# Designing a minibinder against a DUF1844 domain-containing protein

The target is a DUF1844 domain-containing protein from an Omnitrophica bacterium.

Target sequence: MMDQENQKKVDENWKNQVNKEKKESVDSNDVYHQPTFSIFLSSLGMQAMIAMGKLENPLTKKSETNFEQARFLIDTLGVIEQKTRNNLNPEEKTLLEEYLYNLRMMYIELKKSTND

Starting binder: MTEEEREERAIALLRQMVEQGLGDEAQEVFLQLFLLYASVLASGDPSPSARRRARELRELLFEVIRKYPDAVEPFFSV

Predicted structure:
Amino acid sequence: MMDQENQKKVDENWKNQVNKEKKESVDSNDVYHQPTFSIFLSSLGMQAMIAMGKLENPLTKKSETNFEQARFLIDTLGVIEQKTRNNLNPEEKTLLEEYLYNLRMMYIELKKSTND
Amino acid sequence: MTEEEREERAIALLRQMVEQGLGDEAQEVFLQLFLLYASVLASGDPSPSARRRARELRELLFEVIRKYPDAVEPFFSV
């Protein structure tokens, strides 16, 4: 079980490191894209689409299906929905609801065509 | 306005934005393109019109990936 004193020290060191990097970014004109919950959700959704063969992997240029991975990613988004109830702004809530609806529908339709 | 007409208008607007250059909006436009693409596919509509919209949206998604790789990389690296 982690000591709260050690966790606070890590948190302070992290804040110091981030502040150092922000000062360096201002001087160098490097662009840093802040992570957001919407980007995180969208990454999972895109991976599920790739696993269902609905979007080719832009890094490999390959289109391979993995229905078990697709199901796992969709179920992961479902776990996220359960854990974030009443803690999402309206945009985040709508986005997550749309991903779950769309991905679940795609999975069901895909399984119907494979079970014929 | 029908849902199909609403989708067509959204696609036209997003295409115009990609053509004019996205700047700081590349992540938001990419997200909107992806949501719309997922919605068209989830509809299960086999019509030629739905297939054209899906193809166009897919092409726009990859155009944004090509033109703004740094902005869209976070969508593929988590």

Nothing here has been assayed; the structures and all effects on binding are model predictions.

## Helix 2 and helix 3

The first candidate puts p.Leu31Phe on the binder, and predicted binding goes down against the parent, meaning the best design so far. Binder Leu31, in helix 2, only grazes target Ser38, Ser42, Leu95 and Tyr99. With phenylalanine there, the model cannot place the binder reliably. A rigid ring may not fit between those residues, and leucine stays.

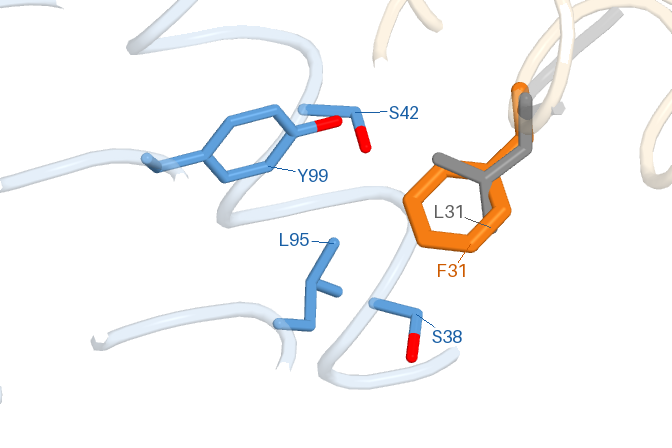
Binder p.Leu31Phe near target Ser38, Ser42, Leu95 and Tyr99, with the old side chain gray, the new one orange and target residues blue. These views use one predicted model apiece and draw its polar contacts as dashes; the description keeps to bonds found in a majority of the models.

Binding after p.Phe62Tyr is predicted to be stronger. In helix 3, phenylalanine lies against the target loop at Leu55, Glu56 and Pro58. Tyrosine gives up Pro58, keeps Leu55 and hydrogen-bonds to the Glu56 backbone. A ring with a polar tip plausibly suits a loop offering both greasy side chains and exposed backbone. This candidate becomes the parent.

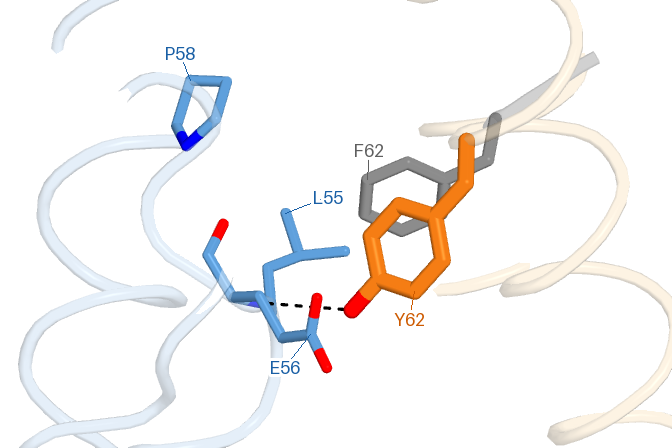
Binder p.Phe62Tyr beside target Leu55, Glu56 and Pro58.

The p.Leu41Met variant is expected to associate about as readily as the parent. Leucine, in helix 2, touches target Lys54 and Met106, while methionine keeps Lys54 and trades Met106 for Met49. That looks like an even exchange of hydrophobic contacts, and Leu41 is retained.

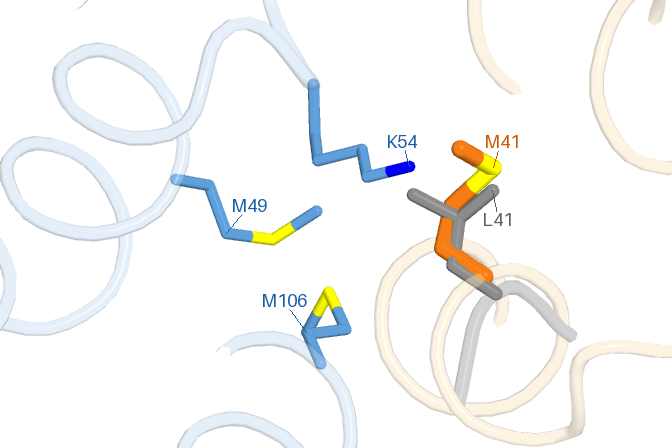
Binder p.Leu41Met with target Met49, Lys54 and Met106.

With p.Ser39Arg + p.Ala42Gly, predicted binding is greatly enhanced. On helix 2, Ser39 hardly reaches target Asn102, whereas arginine forms a salt bridge with target Glu98. Binder Ala42 rests on Asn102, and glycine only skims Asn102, Met105 and Met106. The charge pair is an attractive explanation, but losing the methyl could also let the helices settle together, so neither substitution gets sole credit. Both carry forward.

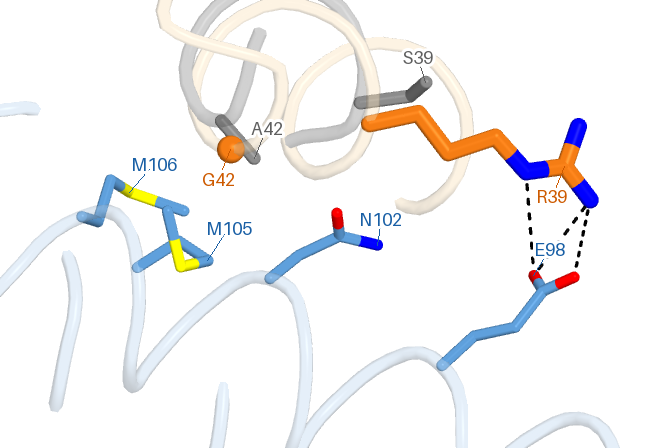
Binder p.Ser39Arg + p.Ala42Gly facing target Glu98, Asn102, Met105 and Met106.

## The aromatic contacts of helices 2 and 4

Putting p.Gln27Pro + p.Phe75Trp on the binder sends predicted binding far down. Gln27 leans on target His33, a contact that proline mostly loses. In helix 4, tryptophan reproduces phenylalanine's contacts with target Ile39, Ser42 and Met46, plus the backbone hydrogen bond to Ser43. These contacts hardly explain so large a drop. Proline may distort helix 2, or the larger ring may fit poorly; both are discarded.

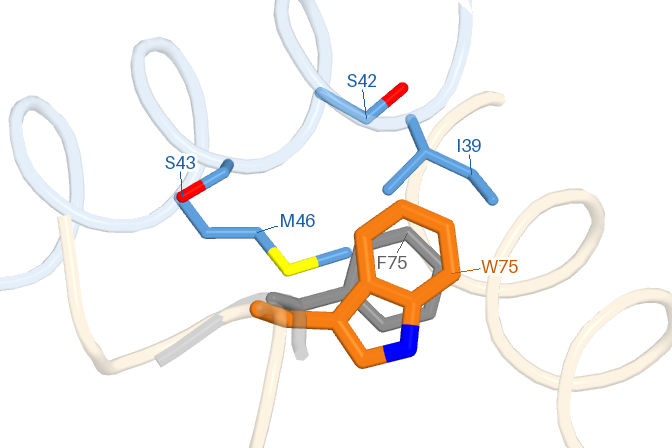
Binder p.Phe75Trp with target Ile39, Ser42, Ser43 and Met46.

Modelled binding after p.Phe34Arg + p.Leu41Phe is much weaker. Binder Phe34 nestles among target Gly45, Met46, Met49, Leu55 and Tyr99, while Leu41 meets Lys54 and Met106. The variant has no trustworthy bound arrangement. Burying a charge in that hydrophobic patch is the likelier problem, although the ring at 41 may contribute. The parent stands.

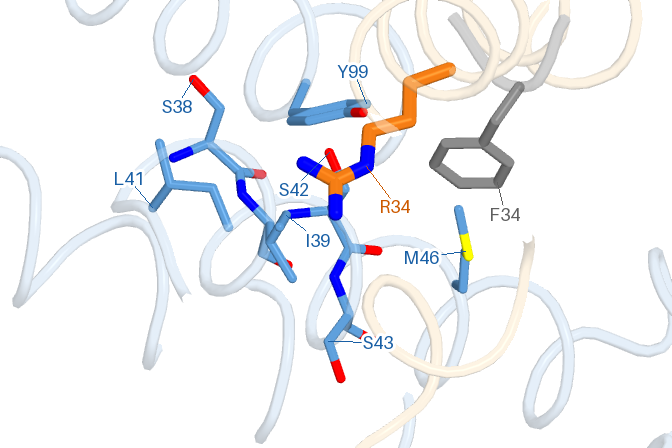
Binder p.Phe34Arg, with the variant laid onto the parent's pose, near target Ser38, Ile39, Leu41, Ser42, Ser43, Met46 and Tyr99.

The p.Phe76Tyr variant is predicted to associate more readily and becomes the parent. This helix 4 ring keeps target Met46 and Pro58 and exchanges Ile50 for Leu59. Binder Tyr37 and Arg58 gain contacts with target Lys54 and Leu55, respectively. Meanwhile, binder Phe75 loses Met46 and its Ser43 hydrogen bond, and binder Val78 leaves target Phe40. No hydrogen bond appears for the new hydroxyl, so the benefit may come from a shift toward the target loop.

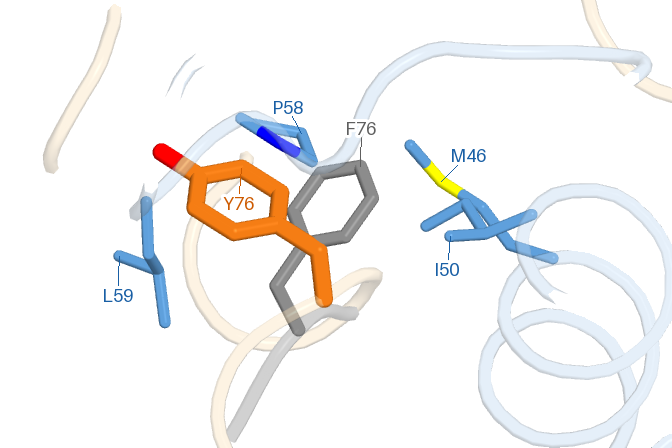
Binder p.Phe76Tyr among target Met46, Ile50, Pro58 and Leu59.

## The far end of helix 2 and the adjoining loop

In the p.Pro46Lys candidate, computed binding is essentially preserved. Proline, in a binder loop, has no lasting contact with the target, while lysine makes a salt bridge with target Glu109. A peripheral charge pair may gain little because water competes for both partners. Proline stays.

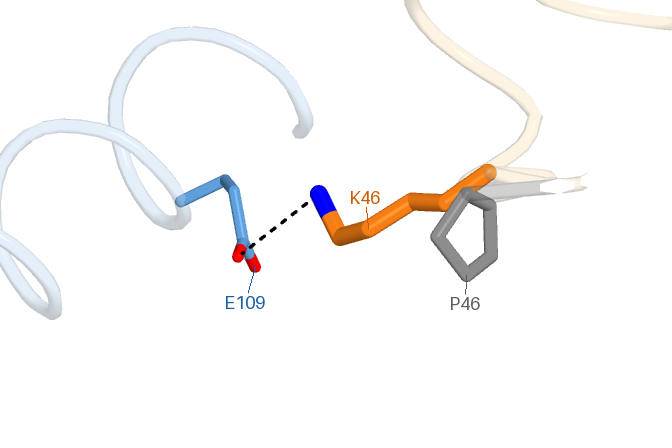
Binder p.Pro46Lys and target Glu109.

Introducing p.Leu41Ser leaves predicted binding flat. Serine loses leucine's contact with target Lys54 but still touches Met106, and binder Ala38 picks up target Tyr99. Since methionine and serine both perform like leucine, this position probably contributes little through hydrophobic bulk. The parent is unchanged.

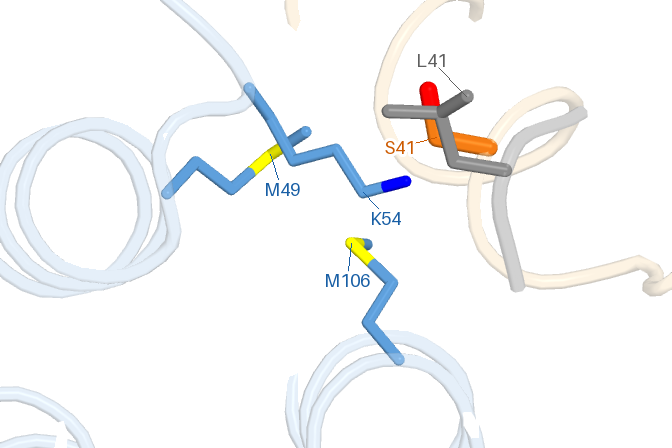
Binder p.Leu41Ser near target Met49, Lys54 and Met106.

## Across the face of the binder

Binding after p.Arg39Glu + p.Tyr62Lys is predicted to be far weaker. Glutamate loses the salt bridge, brings a like charge near target Glu98 and only brushes Asn102. Lysine loses the ring's contact with target Leu55 and the backbone hydrogen bond, scarcely reaching Glu56 despite its opposite charge. Binder Leu35 also leaves Glu98, and binder Arg58 leaves Leu55. Either substitution could account for the drop, and neither is kept.

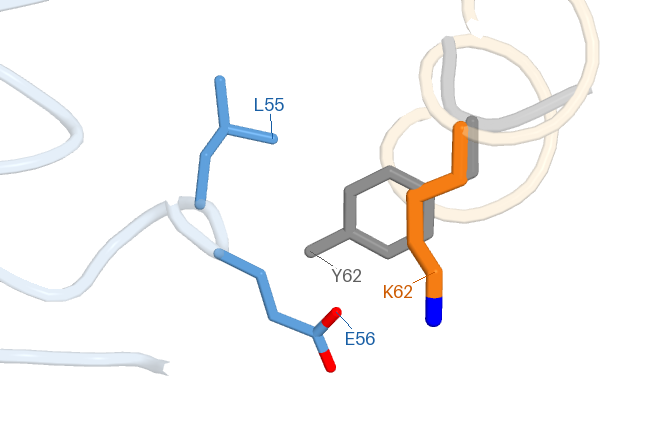
Binder p.Tyr62Lys beside target Leu55 and Glu56.

The p.Ala38Phe + p.Leu61Met variant is expected to associate less readily. In helix 2, Ala38 lightly touches target Met49, Asn102 and Met106; phenylalanine presses on these plus Glu98, Tyr99 and Leu103. In helix 3, methionine firms up leucine's faint contact with target Leu55. Binder Gln27 gains target Ile39, and binder Arg39 lies closer against Glu98. However, binder Leu35 loses target Leu95 and Glu98, and binder Leu41 loses Met106. The ring may wedge its neighbors away, though methionine's role is unresolved. Both are dropped.

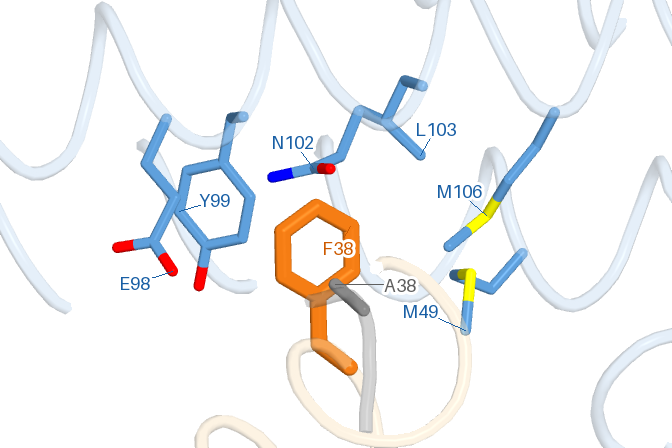
Binder p.Ala38Phe among target Met49, Glu98, Tyr99, Asn102, Leu103 and Met106.

With p.Gly42Glu, predicted binding is sharply diminished. Where glycine only skims the target helix, glutamate contacts Tyr101, Asn102 and Met105 and hydrogen-bonds to Tyr101. Binder Ala71 gains target His33, but binder Leu35 loses target Leu95 and Tyr99. A long, charged side chain seems to lever helix 2 off its hydrophobic seat, costing more than the new bond returns. Glycine stays.

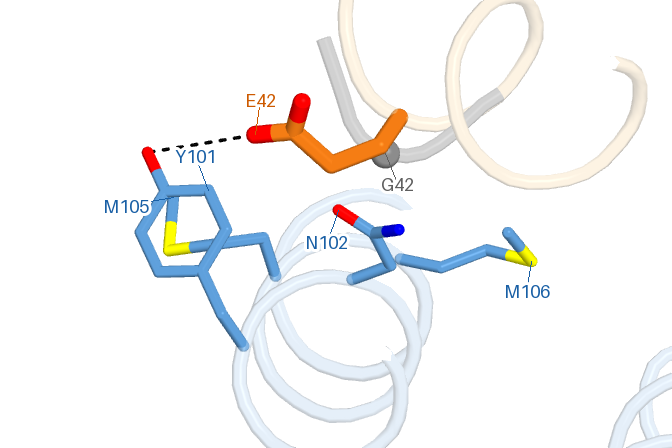
Binder p.Gly42Glu against target Tyr101, Asn102, Met105 and Met106.

Placing p.Phe75Leu on the binder brings predicted binding down. The parent's ring covers target Ile39 and Ser42; leucine touches Ile39 and Met46 and recovers the backbone hydrogen bond to Ser43. Elsewhere, binder Leu35, Tyr37 and Arg58 lose contacts with target Glu98, Lys54 and Leu55, respectively. Phenylalanine's particular shape may help seat the whole binder, and it is retained.

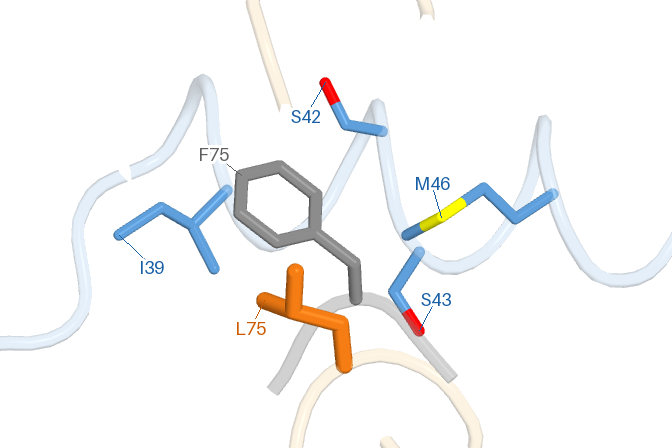
Binder p.Phe75Leu with target Ile39, Ser42, Ser43 and Met46.

Computed binding after p.Ala38Ile + p.Tyr76Ile is about the same. Ile38 fills more space than alanine, meeting target Met49, Tyr99, Asn102 and Met106, while Ile76 keeps tyrosine's partners, Met46, Pro58 and Leu59. Binder Phe34 gains target Ser42 and binder Val78 gains Ser43, but binder Tyr37 loses its side-chain contact with Lys54. The substitutions could each be neutral or could cancel, and neither carries forward.

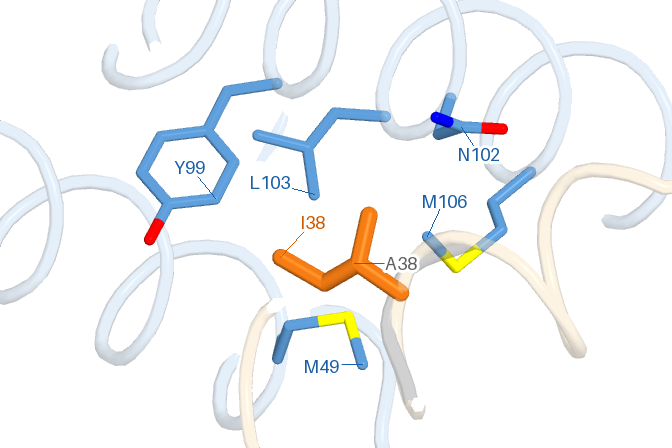
Binder p.Ala38Ile near target Met49, Tyr99, Asn102, Leu103 and Met106.

The p.Ala38Phe + p.Tyr62Gln variant is predicted to associate much less readily. Phe38 again spreads from target Met49 to the helix bearing Tyr99 and Asn102. Glutamine touches target Glu56 but lacks tyrosine's Leu55 contact and backbone hydrogen bond. Binder Phe75 gains target Ser43, while binder Leu35 loses Glu98 and binder Arg58 loses Leu55. Crowding at 38 and a missing ring at 62 may add up, so the parent stands.

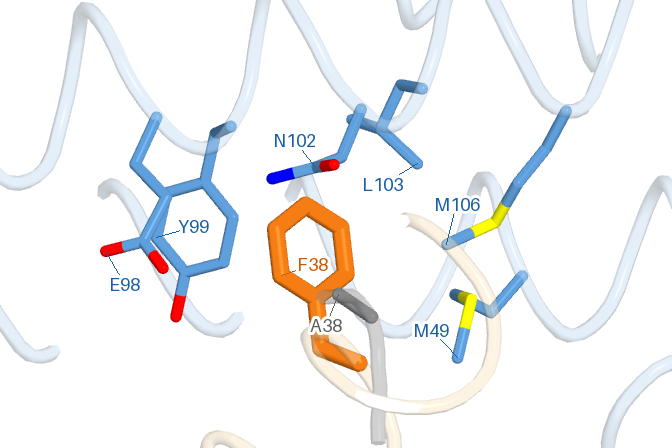
Binder p.Ala38Phe with target Met49, Glu98, Tyr99, Asn102, Leu103 and Met106.

In the p.Tyr62Phe candidate, predicted binding is roughly preserved. Phenylalanine gives up the hydrogen bond to target Glu56, still touches Leu55 and Glu56, and regains Pro58; binder Tyr37 loses its side-chain contact with target Lys54. Tyrosine's earlier advantage does not recur in this background, suggesting that the ring matters more than the hydroxyl. Tyr62 stays.

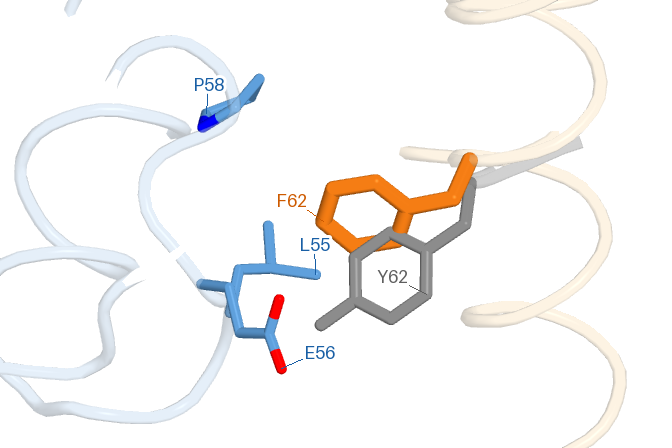
Binder p.Tyr62Phe beside target Leu55, Glu56 and Pro58.

## The whole interface

The best design carries p.Ser39Arg + p.Ala42Gly + p.Phe62Tyr + p.Phe76Tyr. It is predicted to bind far better than the starting binder, with a confidently modelled interface.

Final binder: MTEEEREERAIALLRQMVEQGLGDEAQEVFLQLFLLYARVLGSGDPSPSARRRARELRELLYEVIRKYPDAVEPFYSV

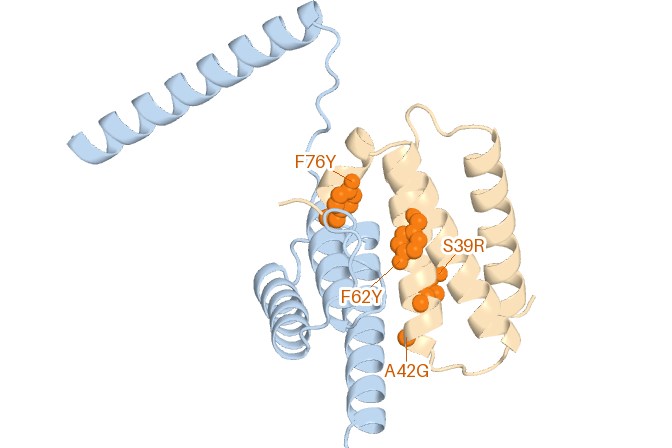
The final complex, with the target pale blue, the binder pale orange and side chains that differ from the start as orange spheres.

The predictions favor a hydrophobic center on helix 2. Binder Phe30 and Phe34 cover target Met46, with Phe34 also reaching Met49 and Tyr99, and binder Leu35 lies on target Leu95 and Tyr99. Beside them, the favored pairing is a positive side chain at binder 39, facing target Glu98, with glycine at 42.

Along the target loop from Lys54 to Leu59, the models favor aromatic cover from binder Tyr37, either tyrosine or phenylalanine at 62, and tyrosine at 76, although isoleucine there holds up alongside Ile38. Phenylalanine is preferred at binder 75, over target Ile39 and Ser42. Binder 41 is tolerant, and lysine at 46 brings no clear gain.

The predictions argue against phenylalanine at binder 31, glutamate at 42 and leucine at 75. On the less certain evidence of paired substitutions, they also disfavor proline at 27, arginine at 34, phenylalanine at 38, glutamate at 39, non-aromatic residues at 62 and tryptophan at 75. Above all, they discourage adding contacts at the cost of dislodging binder Leu35 from the target helix.